The target was a haloacid dehalogenase from Ferroplasmaceae, or possibly one domain of it.

Target sequence: MKKLLLFDVDGTLMEESPTHTESFNYACRKVYGVETDIYSFPRHGMTDTGILYGLLERAGLDDAKISVHINDALKIMLEYVKNNIKPEDYKLLNGVNTALKEFYDLGYTLGLLTGNIQGVAELRAEKAGISKYFSTGGYGSDSMIRSELVLYALKRLGIKIDLMNVYLIGDTPLDIKAARDAGARAIAVATGIYKIDELKNADLSLNSLEEKNKIIEFLKNQ

Starting minibinder, 83 residues: MSEEEEEEIKALRKEFRRQAEFLKRNPALGFTDEEFYELYALLLSQVKDKEIAKEILRELKEILGDNLPDELFNRLLEAIESR

In silico complex, binder last:
């Protein structure tokens, strides 16, 4: 029975991208003419689109005004990242490269499931040398509802997989919630800002992807 | 319903309205009617209270208009009713 592993990027595969983080303030200023502070906003686990709404709402804009220009803001964010990307924007976490290769070699289907805009996620994965492992993805440019990104990843894959054989690998409580809401399963890694005891509601909770063998054992027992 | 549950539902309804506005501007191109049904069914399954889920579905229909065809709306409504 085929299994699909969907990986979050920031805090799971890679360190957070400073350039991607900076792109939020840039886009809010460029498109909406407002100053925002991404560093004071509780963004972890949110989609890029959701973060934009939150920042702009704090700046006093109503949803109707935000919605009219949201695609311009996402485009400006992507352009900013493309023009300014540096090695620190695609720095792999420990054990990631080895884990992805082994999951791939074992025949698991791999994809991305990230709040990042698709172009940002793809550029970072290509620069990091890991894009070759992924057959599909669900991105923050598809929907601001993280659980819906699972359906976008399945659509792009083009193969029907029962949601009970879909595993979201992420580092936030929102990743766990997204898996539950989608009818998929959650594997949590404590390589982001949350400690492992804040991730105990996952179907499997690990300190890092260095523990890939525990994932393999877990998947074989499913 | 607890005060915490009411706040959670209020936040969820805001998120769904924002998502509907986003989908209106970013249609899920290439999705079949069944895939659209699954997308909206997934969204609404997060709301356990049937009457609240129906209220949210009607709000989504108001925002999306023809982007949520009547046939799909009626299927979703029936799915909520049968829960």

The site centred on the target's Ser141–Ile145 loop, flanked by helices bearing Tyr53, Glu57, Asp63 and Asn71 and others bearing Glu148, Tyr152, Lys155 and Asp181. All structures and binding outcomes here were predictions, with no measurements behind them. Each round altered the incumbent, the best design so far.

## Round 1: Q19F/R25P

In the binder's first helix, Gln19 hydrogen-bonded to the target's Ser143, Glu148 and Met144 backbone, and Arg25 to its Ser67 backbone. With Q19F/R25P, the complex was predicted to form far less readily. No reliable pose emerged. Phenylalanine cannot make those bonds and proline disrupts helices, so either could have been responsible.

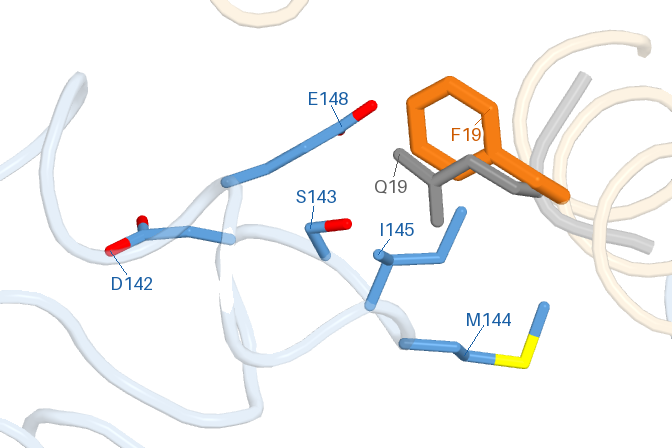
Q19F (old side chain gray, new orange) with target residues Asp142–Ile145 and Glu148 (blue). These views use one predicted model apiece and draw its polar contacts as dashes; a bond that most other predictions lack is treated as absent in the text.

## Round 2: L43K

Leu43, in the binder's second helix, rested on target Ile145. The prediction placed L43K below the incumbent. Lysine left Ile145 and paired with target Asp181, close to Lys177. Lost packing and like-charge repulsion probably outweighed the salt bridge.

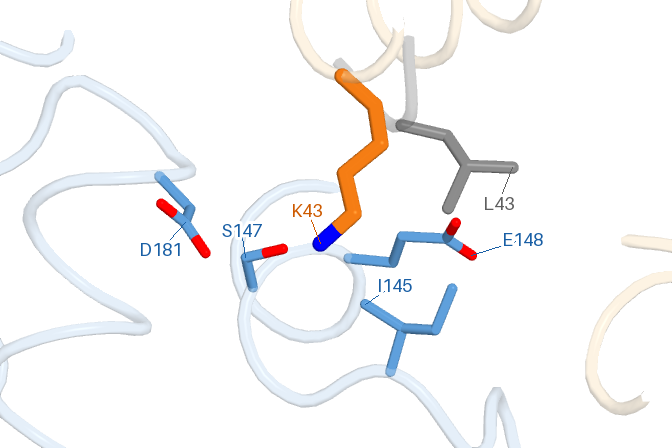
L43K with target Ile145, Glu148 and Asp181.

## Round 3: N26D

Asn26, in the loop between those binder helices, hydrogen-bonded to target Asn71. Put simply, N26D was expected to make the binder stick far less tightly. Aspartate only grazed Asn71, and binder Arg25 lost its bond to target Ser67, suggesting that the neutral amide anchored this stretch.

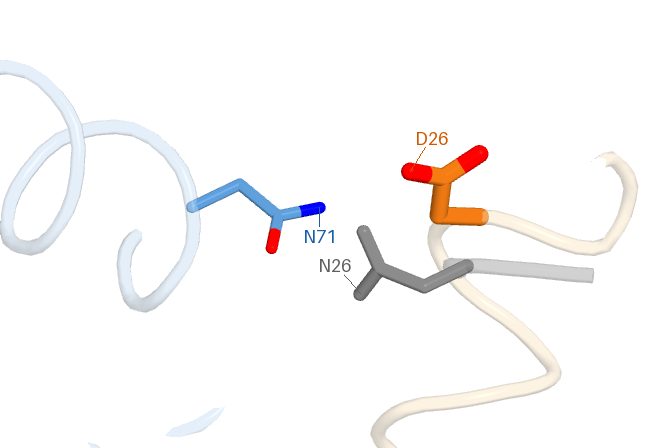
N26D with target Asn71.

## Round 4: L42A

Leu42, in the binder's second helix, lay against the target's Glu148, Leu151 and Ala182. By the model's reckoning, L42A bound about as well as the incumbent and was not kept. Alanine made no lasting contact, so that packing seemed dispensable.

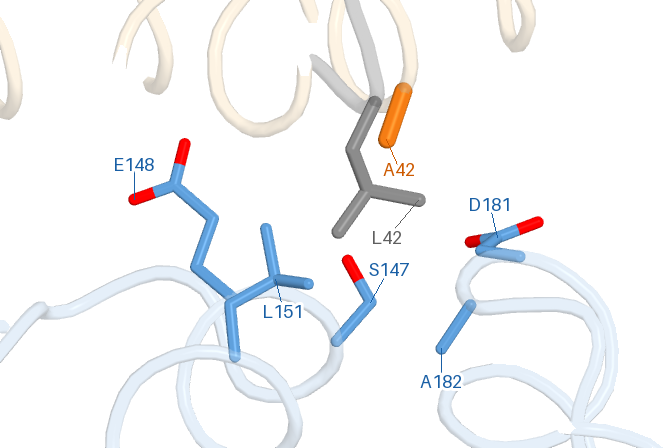
L42A with target Glu148, Leu151 and Ala182.

## Round 5: L43R

This substitution again replaced binder Leu43, which touched target Ile145. With L43R, the complex was predicted to form more readily, and the variant became the incumbent. Arginine kept the Ile145 contact and added a salt bridge to target Glu148. Unlike lysine, it apparently supplied a useful charge without sacrificing that packing.

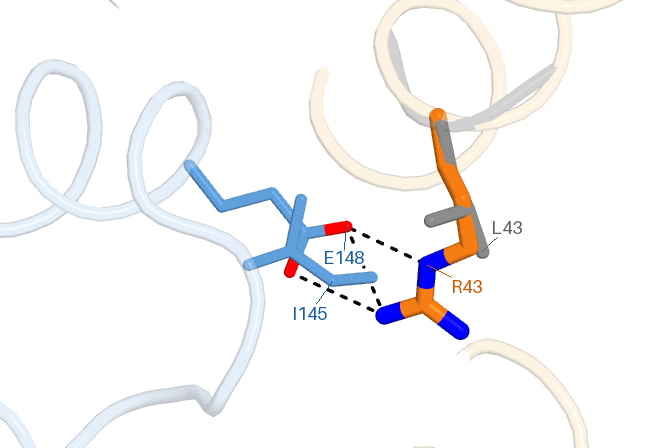
L43R with target Ile145 and Glu148.

## Round 6: R18F/L42M

The binder's first-helix Arg18 formed salt bridges with target Glu57 and Asp63, while Leu42 touched target Glu148 and Leu151. Modelling placed R18F/L42M far below the incumbent. Phenylalanine settled against target residues including Tyr53, Ile70 and Leu74, and methionine found no steady partner. The lost salt bridges were the likelier cause, though neither substitution was tested alone.

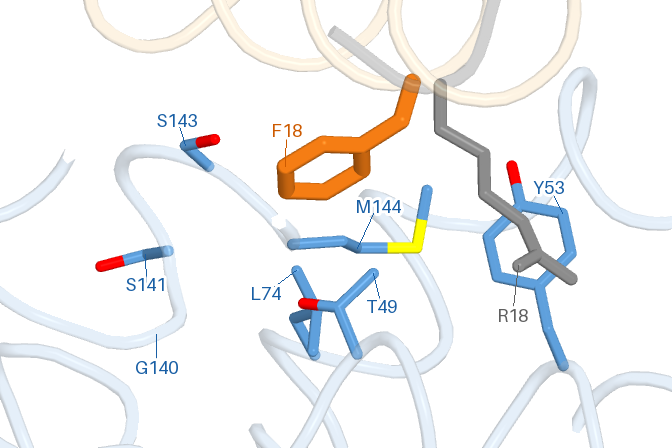
R18F with target Tyr53, Leu74 and Met144, the old binder overlaid on the new pose.

## Round 7: N26L/A28R

In the binder's loop, Asn26 bonded to target Asn71 and Ala28 touched target Tyr152. N26L/A28R was expected to loosen binding greatly. Leucine met Asn71 without a hydrogen bond, and arginine held no stable contact. Either loss could have unsettled the loop.

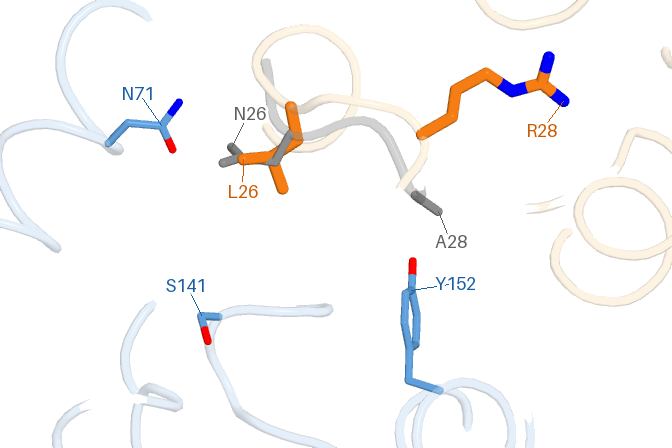
N26L/A28R with target Asn71, Ser141 and Tyr152.

## Round 8: E8D/R25Q

In the binder's first helix, Glu8 only brushed target Lys177, while Arg25 leaned on target Ser67 and bonded to its backbone. The model rated E8D/R25Q about as good a binder as the incumbent, which stayed. Aspartate had no lasting contact, and glutamine kept the Ser67 bond, perhaps the useful part of arginine's role.

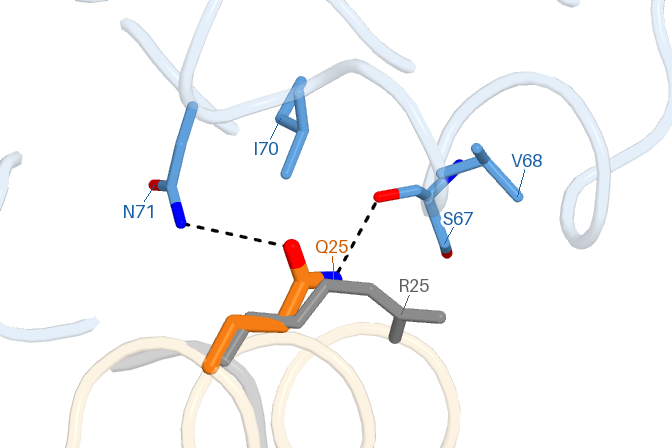
R25Q with target Ser67 and Asn71.

## Round 9: F31E/L42S

The binder's loop residue Phe31 lay against target Tyr152 and Lys155, and Leu42 against target Glu148 and Leu151. With F31E/L42S, the complex was predicted to form far less readily. Glutamate scarcely reached the ring's former partners, and serine disengaged. Since alanine had been tolerated at 42, replacing the ring with a charge probably mattered more.

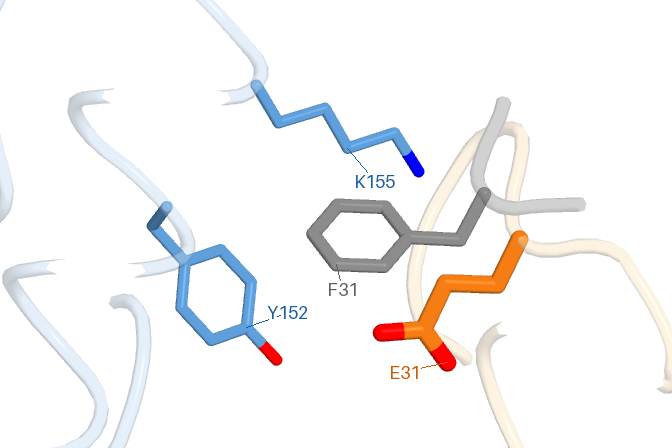
F31E with target Tyr152 and Lys155.

## Round 10: K50P

Lys50, in the binder's third helix, had no steady target contact. The prediction put K50P roughly level with the incumbent, and it was not adopted. Proline also stayed off the interface, which probably explained the tolerance.

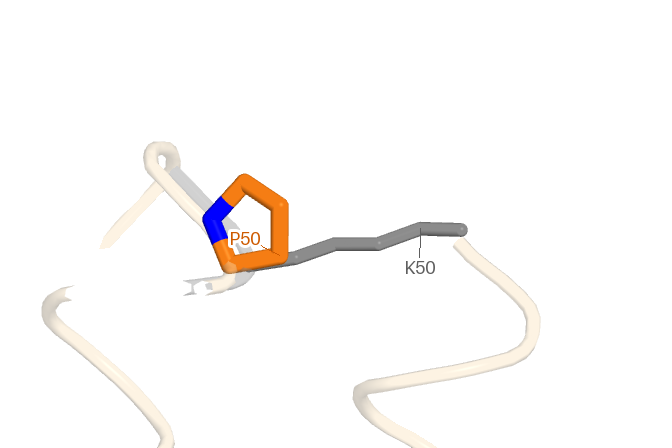
K50P, with no target residue close enough to draw.

## Round 11: E34D

Glu34, in the binder's second helix, made no lasting target contact. E34D was expected to leave binding much as before and was set aside. Aspartate kept the charge and likewise found no partner, so presumably little changed.

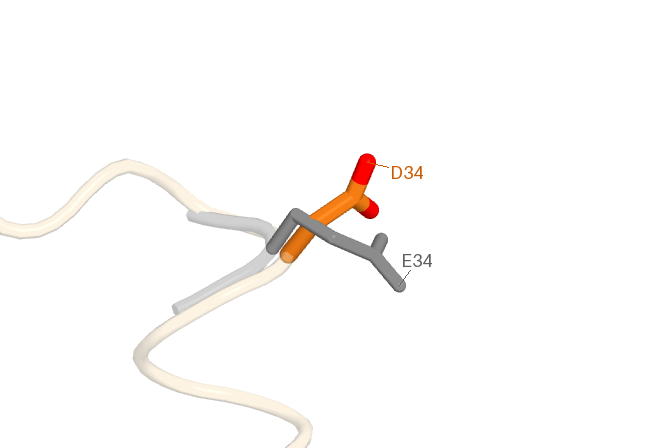
E34D, with no target residue within drawing range.

## Round 12: N26L

Binder Asn26, the hydrogen-bond partner of target Asn71, was now replaced alone. By the model's reckoning, N26L was a far weaker binder than the incumbent. Leucine merely skimmed the target's Ser141, Asp142 and Tyr152. Together with N26D, this pointed to a need for the amide's hydrogen bond, which similar size could not replace.

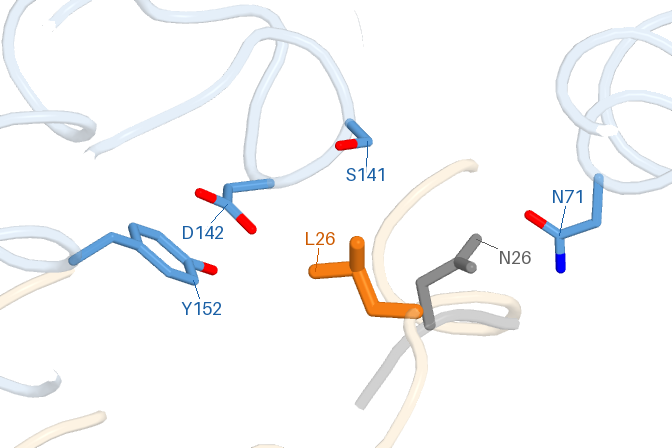
N26L with target Asn71, Ser141, Asp142 and Tyr152.

## Round 13: R25H

Binder Arg25 bonded to the target's Ser67 backbone and, through its own backbone, to Asn71. With R25H, the complex was predicted to form less readily. Histidine touched target Ser67 and Val68 and kept the Asn71 bond, while binder Phe22 lost target Leu74 and Ser141. Losing the Ser67 bond, which glutamine had preserved, may have shifted the helix.

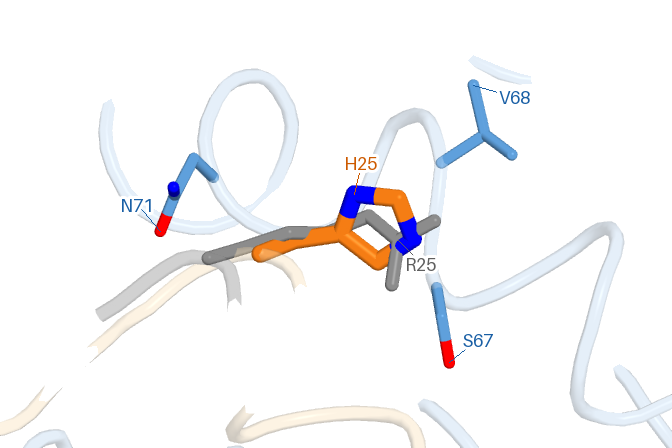
R25H with target Ser67, Val68 and Asn71.

## Round 14: R18W/G30W

Binder Arg18 paired with target Glu57 and Asp63, and the backbone of the binder's loop residue Gly30 bonded to target Lys155. Modelling ranked R18W/G30W far below the incumbent. Trp18 packed broadly and hydrogen-bonded to Asp63 but could form no salt bridges, while Trp30 lost Lys155. Both the missing charge and the bulkier loop may have contributed.

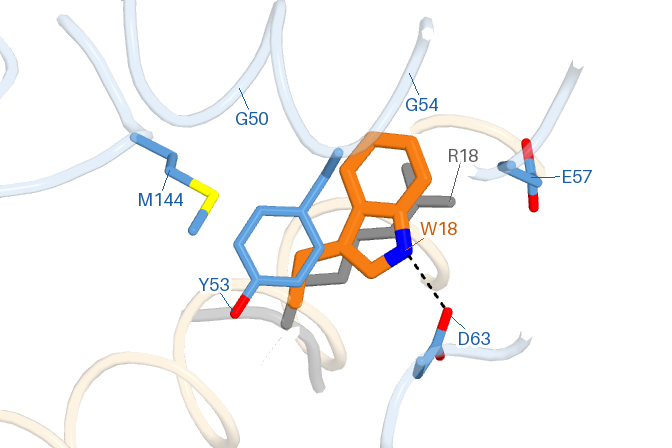
R18W with target Tyr53, Glu57, Asp63 and Met144.

## Round 15: E81D

Glu81, in the binder's fourth helix, had no stable target contact. With E81D, the binder was expected to stick about as tightly, and the incumbent stayed. Aspartate made no steady contact either, consistent with a mild change outside the interface.

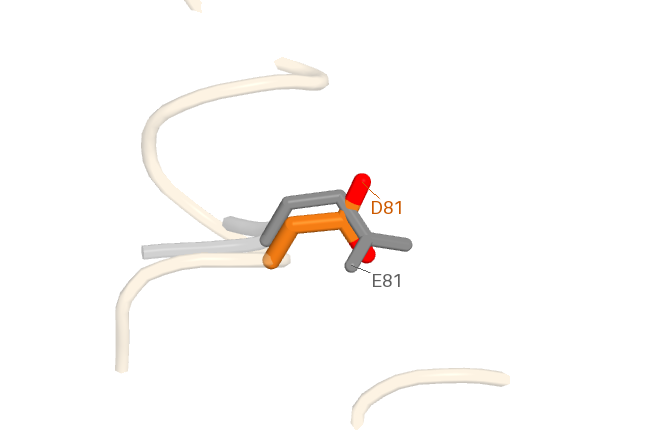
E81D, with no target residue near enough to show.

## Round 16: E15H

Glu15, in the binder's first helix, rested on target Ile145. The model judged E15H a far weaker binder than the incumbent. Histidine kept that contact, and also touched target Met144 and bonded to its backbone. The contacts did not explain the drop.

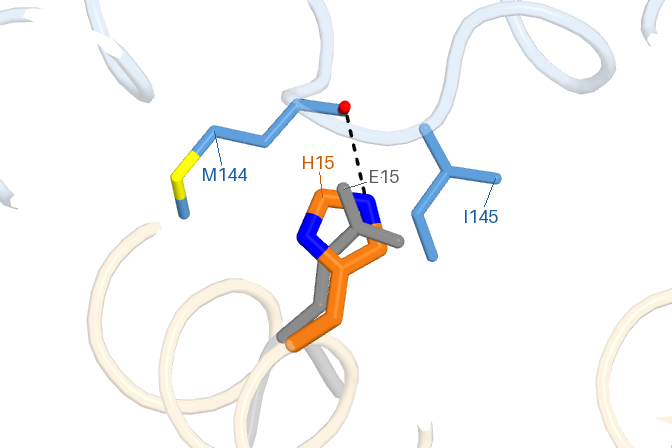
E15H with target Met144 and Ile145.

## Round 17: F22Y/F31I

The binder's first-helix Phe22 nestled among target Thr49, Ile70, Leu74, Ser141 and Met144, while Phe31 met target Tyr152 and Lys155. With F22Y/F31I, the complex was predicted to form less readily. Tyrosine kept its neighbours and added a bond to the Ser141 backbone, whereas isoleucine moved to target Leu151. The lost Phe31 packing was a plausible cause, but the effects were not separated.

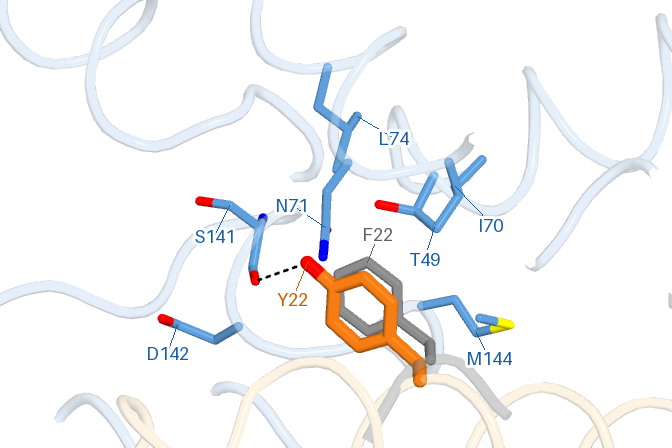
F22Y with target Thr49, Ile70, Leu74, Ser141 and Met144.

## Round 18: R25Q/I56M

Binder Arg25 engaged target Ser67 and Asn71, while Ile56, in the binder's third helix, had no steady target contact. The prediction placed R25Q/I56M above the incumbent, and both substitutions were kept. Glutamine retained only the Ser67 backbone bond, and methionine stayed off the interface. These contacts did not explain the gain, and since E8D/R25Q had been about neutral, neither substitution could be credited alone.

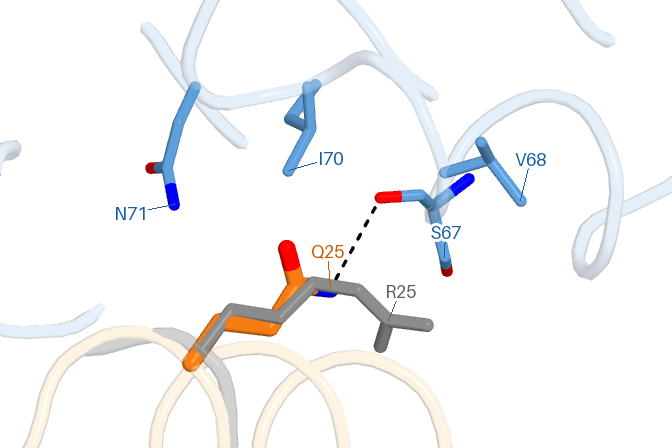
R25Q with target Ser67, Val68, Ile70 and Asn71.

## The final design and the target's preferences

The best design carried R25Q/L43R/I56M. It ranked far above the start in the predictions, with a confidently modelled interface.

Final sequence: MSEEEEEEIKALRKEFRRQAEFLKQNPALGFTDEEFYELYALRLSQVKDKEIAKEMLRELKEILGDNLPDELFNRLLEAIESR

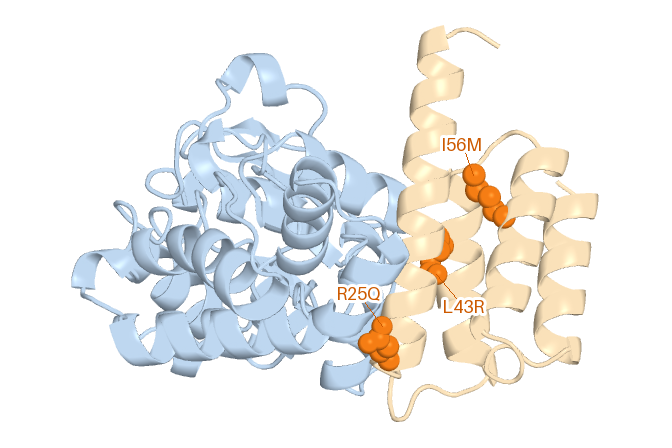
The final complex, with the target pale blue, the binder pale orange and the R25Q/L43R/I56M side chains as orange spheres.

In the binder's first helix, the predictions favored Arg18 facing target Glu57 and Asp63, Gln19 bonding to the target's central loop, and Phe22 against target Ile70 and Leu74, although these positions were only changed alongside others. They also preferred glutamate to histidine at 15, and glutamine or arginine at 25 to reach the target's Ser67 backbone.

In the binder's loop, they favored Asn26 bonding to target Asn71 and, on evidence from paired substitutions, small residues at 28 and 30 and an aromatic ring at 31 near target Tyr152 and Lys155. In the second helix, Arg43 suited target Ile145 and Glu148, while position 42 tolerated alanine.

The predictions argued against aromatics at 18, histidine at 25, aspartate or leucine at 26, and lysine at 43. Added contacts alone did not ensure better predicted binding, particularly where an existing salt bridge or hydrogen bond was given up.